The target is the fucolectin tachylectin-4 pentraxin-1 domain-containing protein from Pleurodeles waltl.

Target sequence: MLIAKNLAREGVARQSSQFALFPWATAARAIDGNRKQDFQRSSCTHTGPDRAPWWRLDLKQPRTVGAVVVYNRNDCCQPRLEGADIRVGNSPDNNNPSCGSFSPLGVYYNLRFCCDGLVGRYVSVVIPNRKDFLTLCEVEVYGP

Starting minibinder: NSVDVVPKMSPKEIEKNASGLVMMIRDGDVVALSVFIAYLKKVKEVRGVDFLTALLDRQKDGLSREDLSEIRREVGL

All structures and binding effects here are computed rather than measured.

Trial 1 is D27E, in the binder's second helix, where Asp27 forms a salt bridge with target Arg80 and sits near the like-charged target Asp132. As a result of the swap, predicted affinity increases, and this becomes the current lead. Glu27 keeps both neighbors and also reaches target Phe133, while binder Met24 picks up target His46. The extra methylene may let this stretch of helix settle more comfortably.

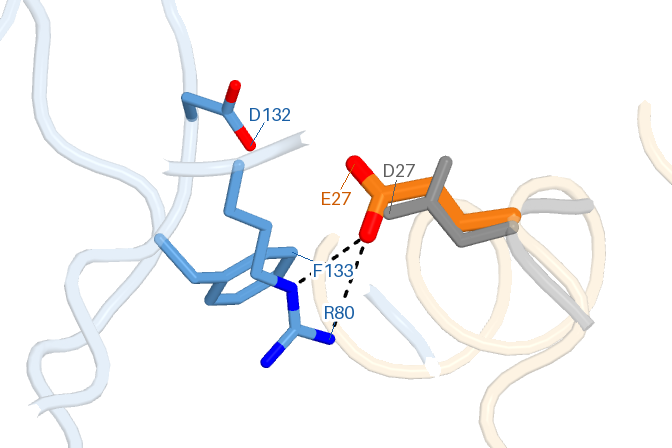
D27E beside target Arg80, Asp132 and Phe133, with the old side chain gray, the new one orange and target residues blue. Here and below, any dashes link polar atoms that lie close in one sampled model; some don't hold up in repeat predictions, and the text doesn't count them.

Trial 2 is N17E, earlier in the same helix, where Asn17 only grazes target Phe19 and Ala20. Swapped into the current lead, it impairs modelled binding and is dropped. Glu17 makes firmer contact with target Ala20, so the contacts don't explain the loss, though placing a charge against a nonpolar patch may cost something.

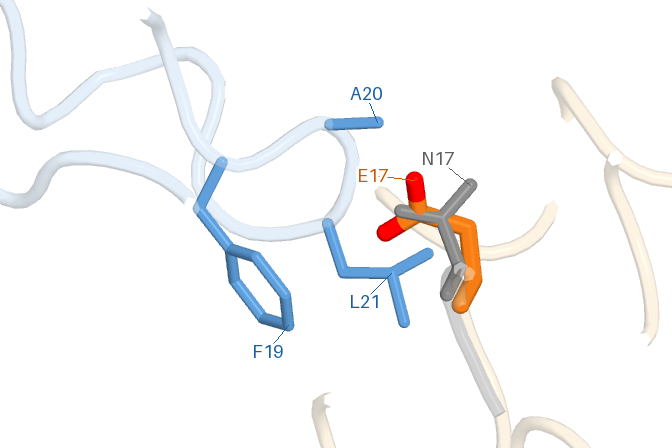
N17E with target Phe19, Ala20 and Leu21.

Trial 3, E27G, removes the side chain that pairs with target Arg80, leans on Phe133 and lies near Asp132. The change leaves predicted affinity about where it was, and the current lead keeps Glu27. Gly27 has no stable contact with the target, so this salt bridge appears dispensable. Perhaps relief from the repulsion by target Asp132 offsets what is lost.

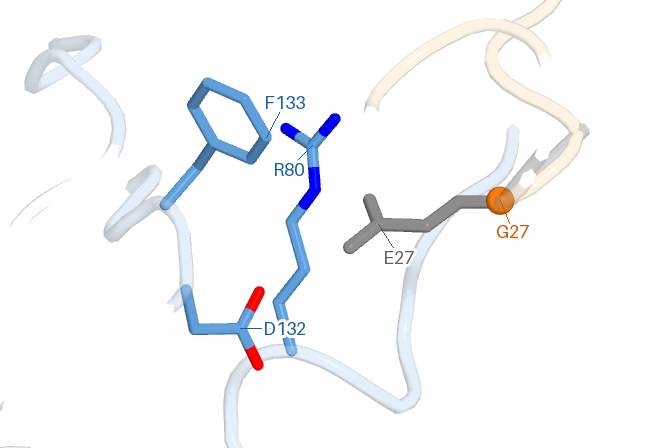
E27G with target Arg80, Asp132 and Phe133.

Trial 4 is M24H. Met24, on the second helix, nestles among target Phe19, Phe22, His46 and Phe133. Introduce histidine and what you get is a steep decline in predicted binding, so Met24 stays. The variant has no reliably placed complex. The likely reason is that a flexible, greasy methionine can mold itself to this aromatic pocket, while a rigid, polar ring cannot.

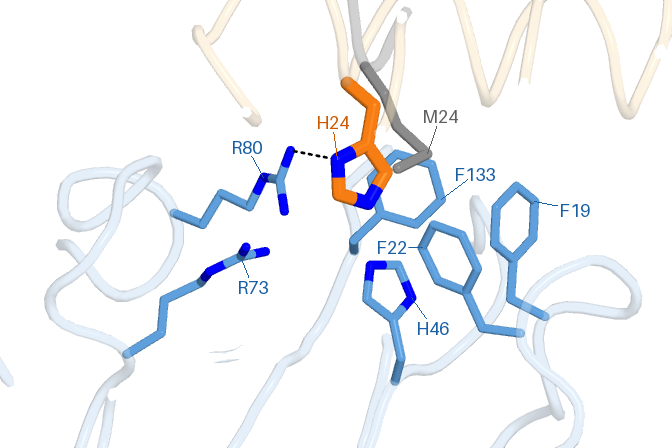
M24H among target Phe19, Phe22, His46 and Phe133.

Trial 5 combines N17R, E27K and D29R. Binder Asn17 brushes target Phe19 and Ala20, and binder Glu27 pairs with target Arg80. Asp29, in the loop after the binder's second helix, forms salt bridges with target Arg73 and Arg80 and rests against Cys76 and Cys77. As a result of these swaps, computed affinity falls sharply, and none is kept. The binding mode becomes uncertain. Positive charges facing the target's arginines are a plausible cause, but no single swap can be blamed.

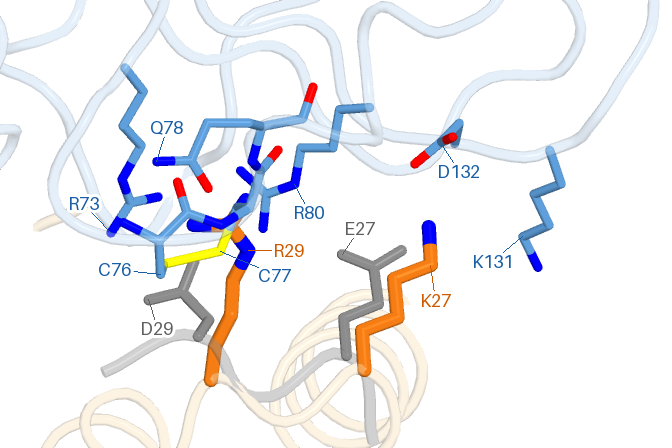
D29R and E27K, with the variant laid onto the earlier design's pose, near target Arg73, Arg80, Lys131 and Asp132.

Trial 6 is M9V, at a loop position that only skims target Ala20 and Leu21. Placed in the current lead, it does not appreciably alter predicted binding, and Met9 stays. Val9 skims the same residues, but the binder shifts. Its Pro7, Glu13 and Asn17 gain contacts with target Pro23, Ala20 and Phe19, respectively, while its Leu21, Met24 and Glu27 lose target Phe19, His46 and Phe133. These changes may roughly cancel.

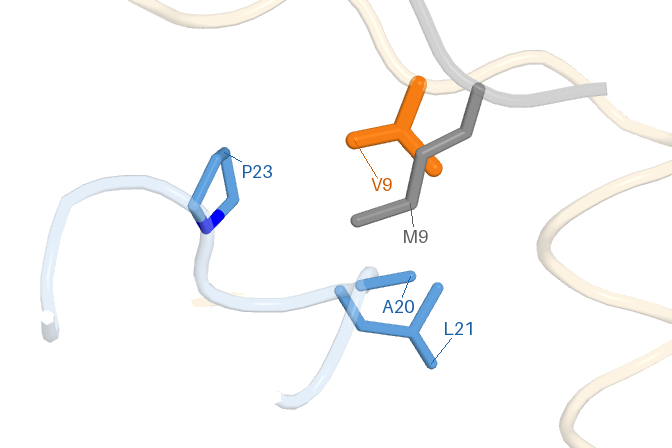
M9V, with the old binder laid onto the new pose, near target Ala20, Leu21 and Pro23.

Trial 7 brings together M9Y, D29W and V35W. Met9 lightly touches target Ala20 and Leu21, Asp29 pairs with target Arg73 and Arg80, and Val35, on the binder's third helix, lies against target Leu21 and Phe22. Together the changes greatly decrease expected affinity and are discarded. No dependable model of the complex emerges. Lost salt bridges and crowding by large rings could both contribute, and this trial can't separate them.

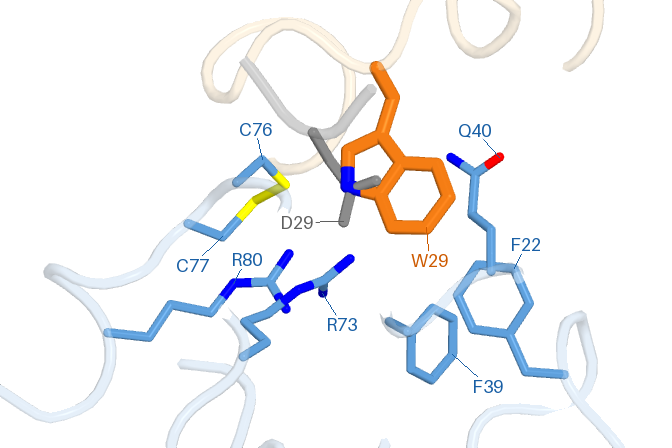
D29W with target Arg73, Cys76, Cys77 and Arg80.

Trial 8 is G20D, on the second helix, where Gly20 makes only glancing contact with target Phe19, Pro49 and Phe133. Introduce aspartate and you get an improvement in predicted binding, so Asp20 joins Glu27 in the current lead. The new side chain sits against target Phe19 and Pro49, and binder Met23 trades target Asp132 for Pro49. No new salt bridge appears, so the gain probably comes from filling a gap, perhaps helped by removing a flexible glycine from a helix.

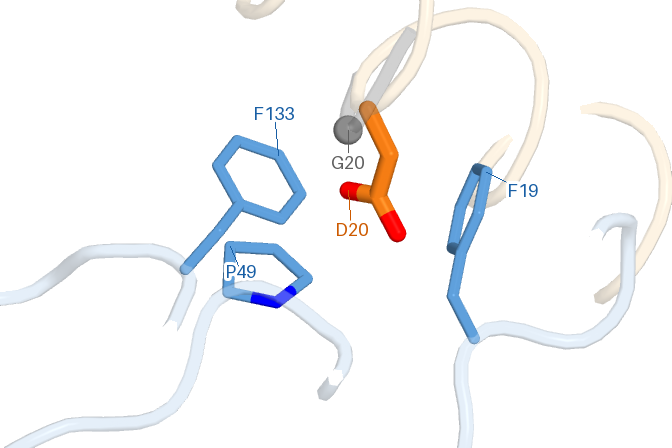
G20D with target Phe19, Pro49 and Phe133.

Trial 9, D29E, lengthens the loop acid that engages target Arg73, Arg80, Cys76 and Cys77. As a result, modelled affinity decreases, and Asp29 is retained. Glu29 keeps the salt bridges and adds a hydrogen bond to target His46, but it leaves target Cys77. Nearby, binder Met23 loses target Pro49 and binder Glu27 loses target Phe133. Charge alone seems insufficient here, and the longer acid may nudge its neighbors out of place.

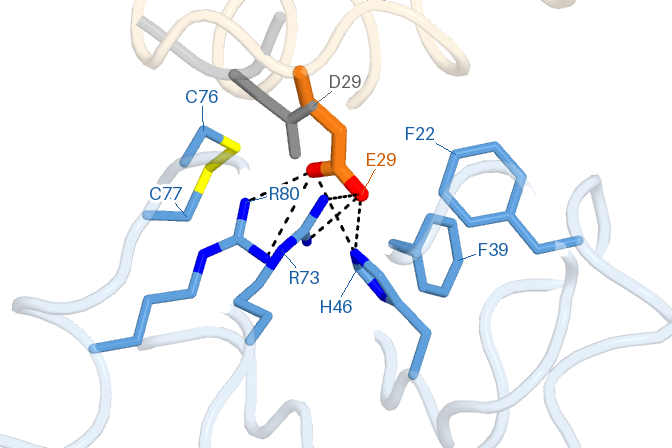
D29E with target His46, Arg73, Cys76, Cys77 and Arg80.

Trial 10 is V35N, at the third-helix valine that now rests on target Phe22. Swapped into the current lead, it severely impairs predicted binding and is left out. Asn35 still touches target Phe22, so the difference likely lies in chemistry. An amide is costly to pull out of water and press against a phenyl ring, whereas the similarly sized valine suits that setting.

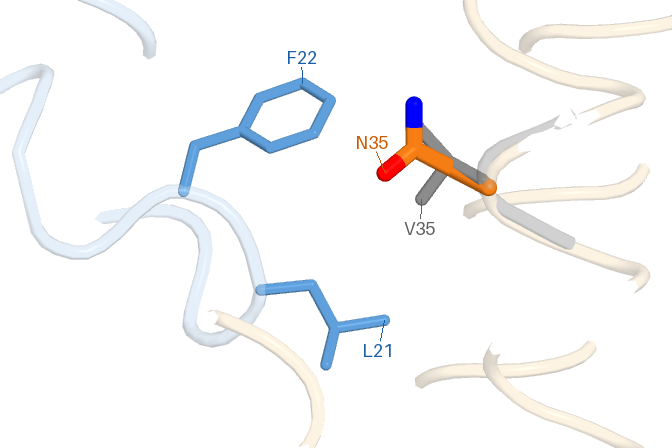
V35N with target Leu21 and Phe22.

Trial 11 is D29L, replacing the partner of target Arg73 and Arg80 with an uncharged side chain of similar shape. Within the binder, this change sharply decreases computed affinity, so Asp29 stays. The binder can no longer be placed on the target with confidence. Taken with D29E, this suggests the site needs both a negative charge and a short reach.

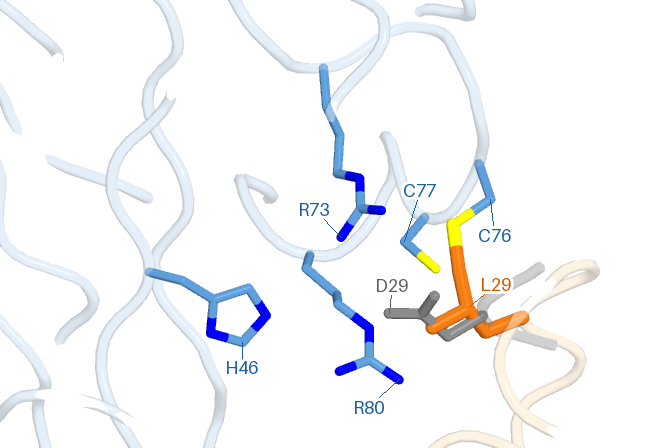
D29L with target His46, Arg73, Cys76, Cys77 and Arg80.

Trial 12 combines V5I, V30I and Y39F. Val5, on the first helix, grazes target Ala20 and Leu21. On the third helix, Val30 contacts target Asp75 and Cys76, and Tyr39 lies on target Leu21. Introduce all three and predicted binding improves, making this the current lead. Ile5 remains peripheral, Ile30 moves to target Gln40, and binder Phe39 stays on target Leu21, which binder Met9 and Asn17 now also contact. A snugger fit around that leucine may help, but the credit belongs to the set.

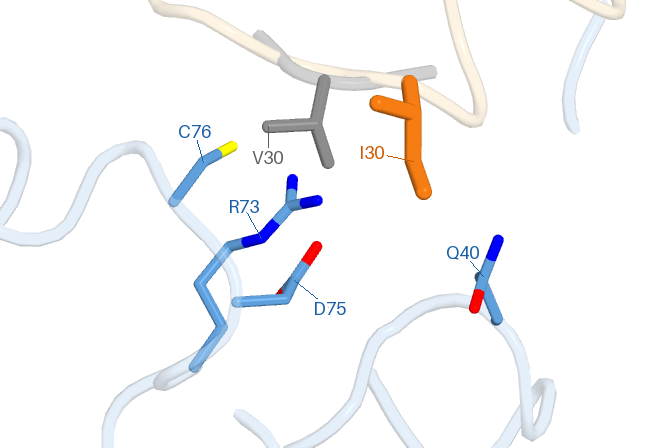
V30I with target Gln40, Arg73, Asp75 and Cys76.

Trial 13 combines V3A, V31L and F39Y. Binder Val3 brushes target Leu21, and binder Phe39 rests on it. Val31, on the third helix, fits against target Trp24, Phe39 and Gln40. As a result of the swaps, expected affinity decreases, and all are dropped. Ala3 makes no lasting contact, Leu31 loses target Trp24, and Tyr39 keeps target Leu21 while binder Met9 and Asn17 lose it. Either a poorer fit at position 31 or looser packing around that leucine could be responsible.

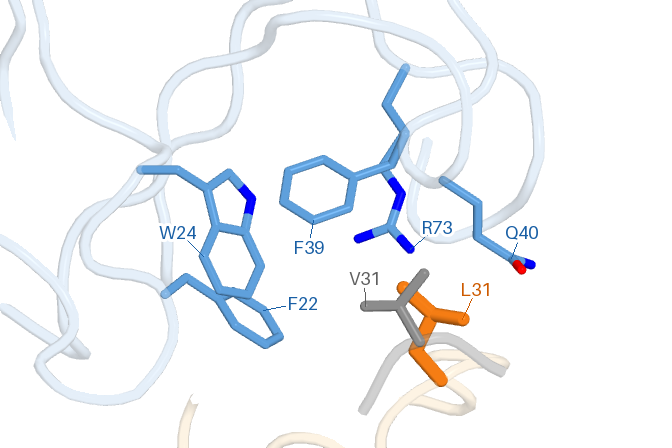
V31L with target Trp24, Phe39 and Gln40.

Trial 14 is I30S, at the isoleucine touching target Gln40. Put into the current lead, it weakens modelled binding, so Ile30 stays. Ser30 hydrogen-bonds to target Asp75 and touches Cys76, while binder Met9 loses target Leu21 and binder Leu21 loses target Phe22. A hydrogen bond that competes with water may not repay the lost packing.

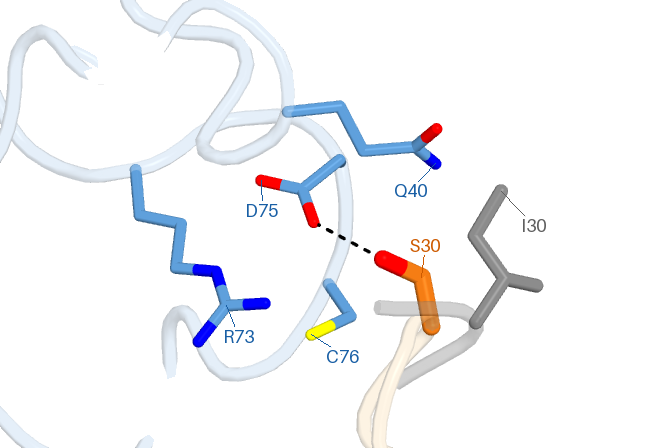
I30S with target Gln40, Arg73, Asp75 and Cys76.

Trial 15 is E27I. In the current lead, Glu27 pairs with target Arg80, touches Cys77 and lies near Asp132. The change greatly decreases the binder's predicted affinity and is not kept. Ile27 contacts target Phe133 instead. Glycine was tolerated here in an earlier lead, so the missing salt bridge is unlikely to be the whole story. A branched, nonpolar side chain may fit badly between charged target residues.

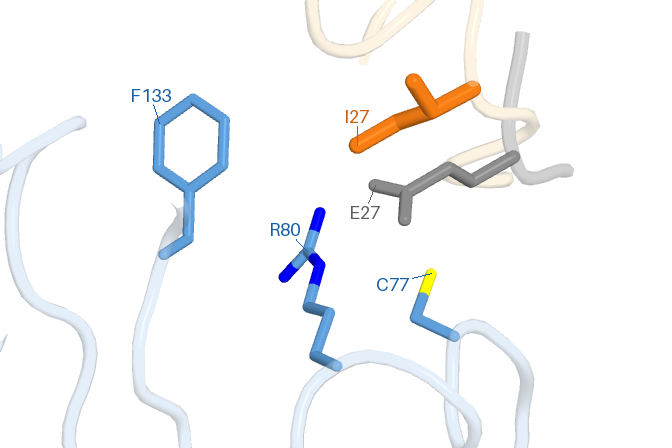
E27I with target Cys77, Arg80 and Phe133.

Trial 16 combines I5F, M23R and M24A. Ile5 skims target Ala20 and Leu21, Met23 on the second helix leans on target Phe133, and Met24 fills the aromatic pocket. Introduce these and you get a decline in computed binding, leaving the current lead unchanged. Phe5 has no settled contact. Arg23 keeps target Phe133 and hydrogen-bonds to the backbone of target Lys131, though close to its positive charge. Ala24 reaches only target Phe133. The emptied pocket is a reasonable suspect, but its effect isn't isolated.

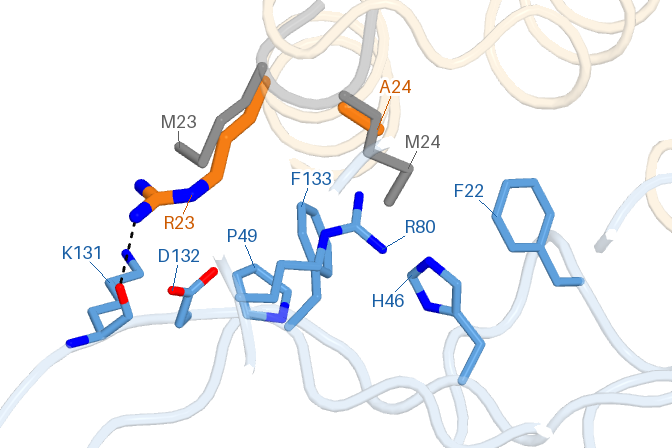
M24A and M23R with target Phe22, His46, Lys131 and Phe133.

Trial 17 is E27W, again replacing the glutamate beside target Cys77, Arg80 and Asp132. As a result, predicted affinity decreases, and Glu27 remains. Trp27 gives up the salt bridge and lies against target Cys77 and Pro79. That packing may partly compensate for putting nonpolar bulk in a charged spot, which would explain a milder loss than with isoleucine.

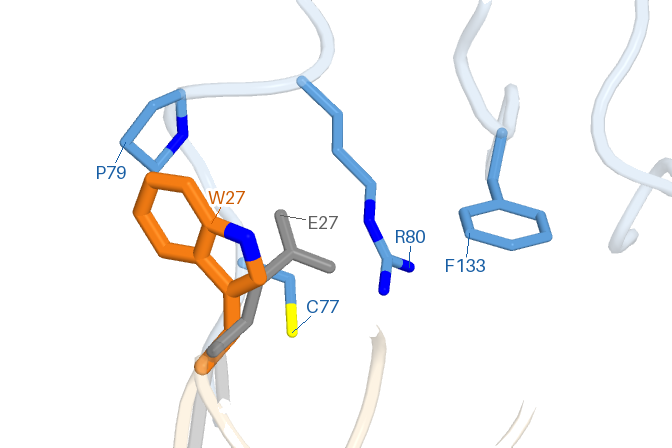
E27W with target Cys77, Pro79, Arg80 and Phe133.

The best design overall is the lead from trial 12, carrying V5I, G20D, D27E, V30I and Y39F. It is predicted to bind far better than the starting design, and its interface is modelled with confidence.

Final sequence: NSVDIVPKMSPKEIEKNASDLVMMIREGDIVALSVFIAFLKKVKEVRGVDFLTALLDRQKDGLSREDLSEIRREVGL

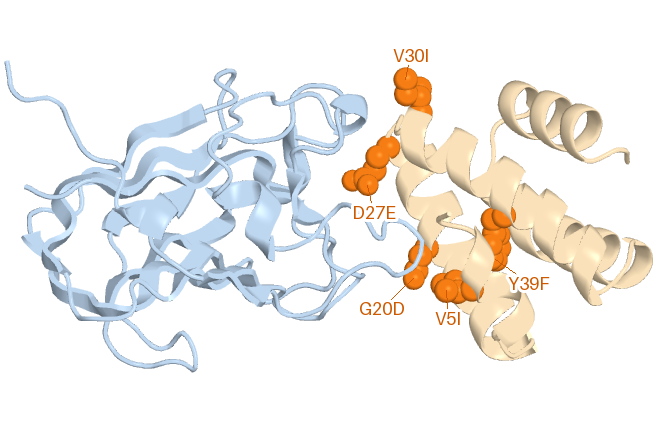
The whole final complex, with the target pale blue, the binder pale orange and the side chains that differ from the start as orange spheres.

The predictions favor a binder that covers the target's aromatic patch with nonpolar side chains and meets its arginines with a well-placed acid. The clearest preferences are methionine at binder position 24, among target Phe19, Phe22, His46 and Phe133; a small hydrophobe such as valine at 35, on target Phe22; and aspartate at 29, facing target Arg73 and Arg80. Aspartate is favored over glycine at 20, and isoleucine over serine at 30. At 27, glutamate beats aspartate, although glycine does about as well. Binder Leu21, Met23, Val31 and Phe39 round out the nonpolar face, but none is tested alone.

The predictions disfavor polar replacements at 24 and 35, a longer or nonacidic side chain at 29, bulky hydrophobes at 27, glutamate at 17, and probably positive charges facing the arginines. They also give little reason to trade packing for hydrogen bonds, since the variants that gain one at position 23, 29 or 30 are all predicted to bind more weakly.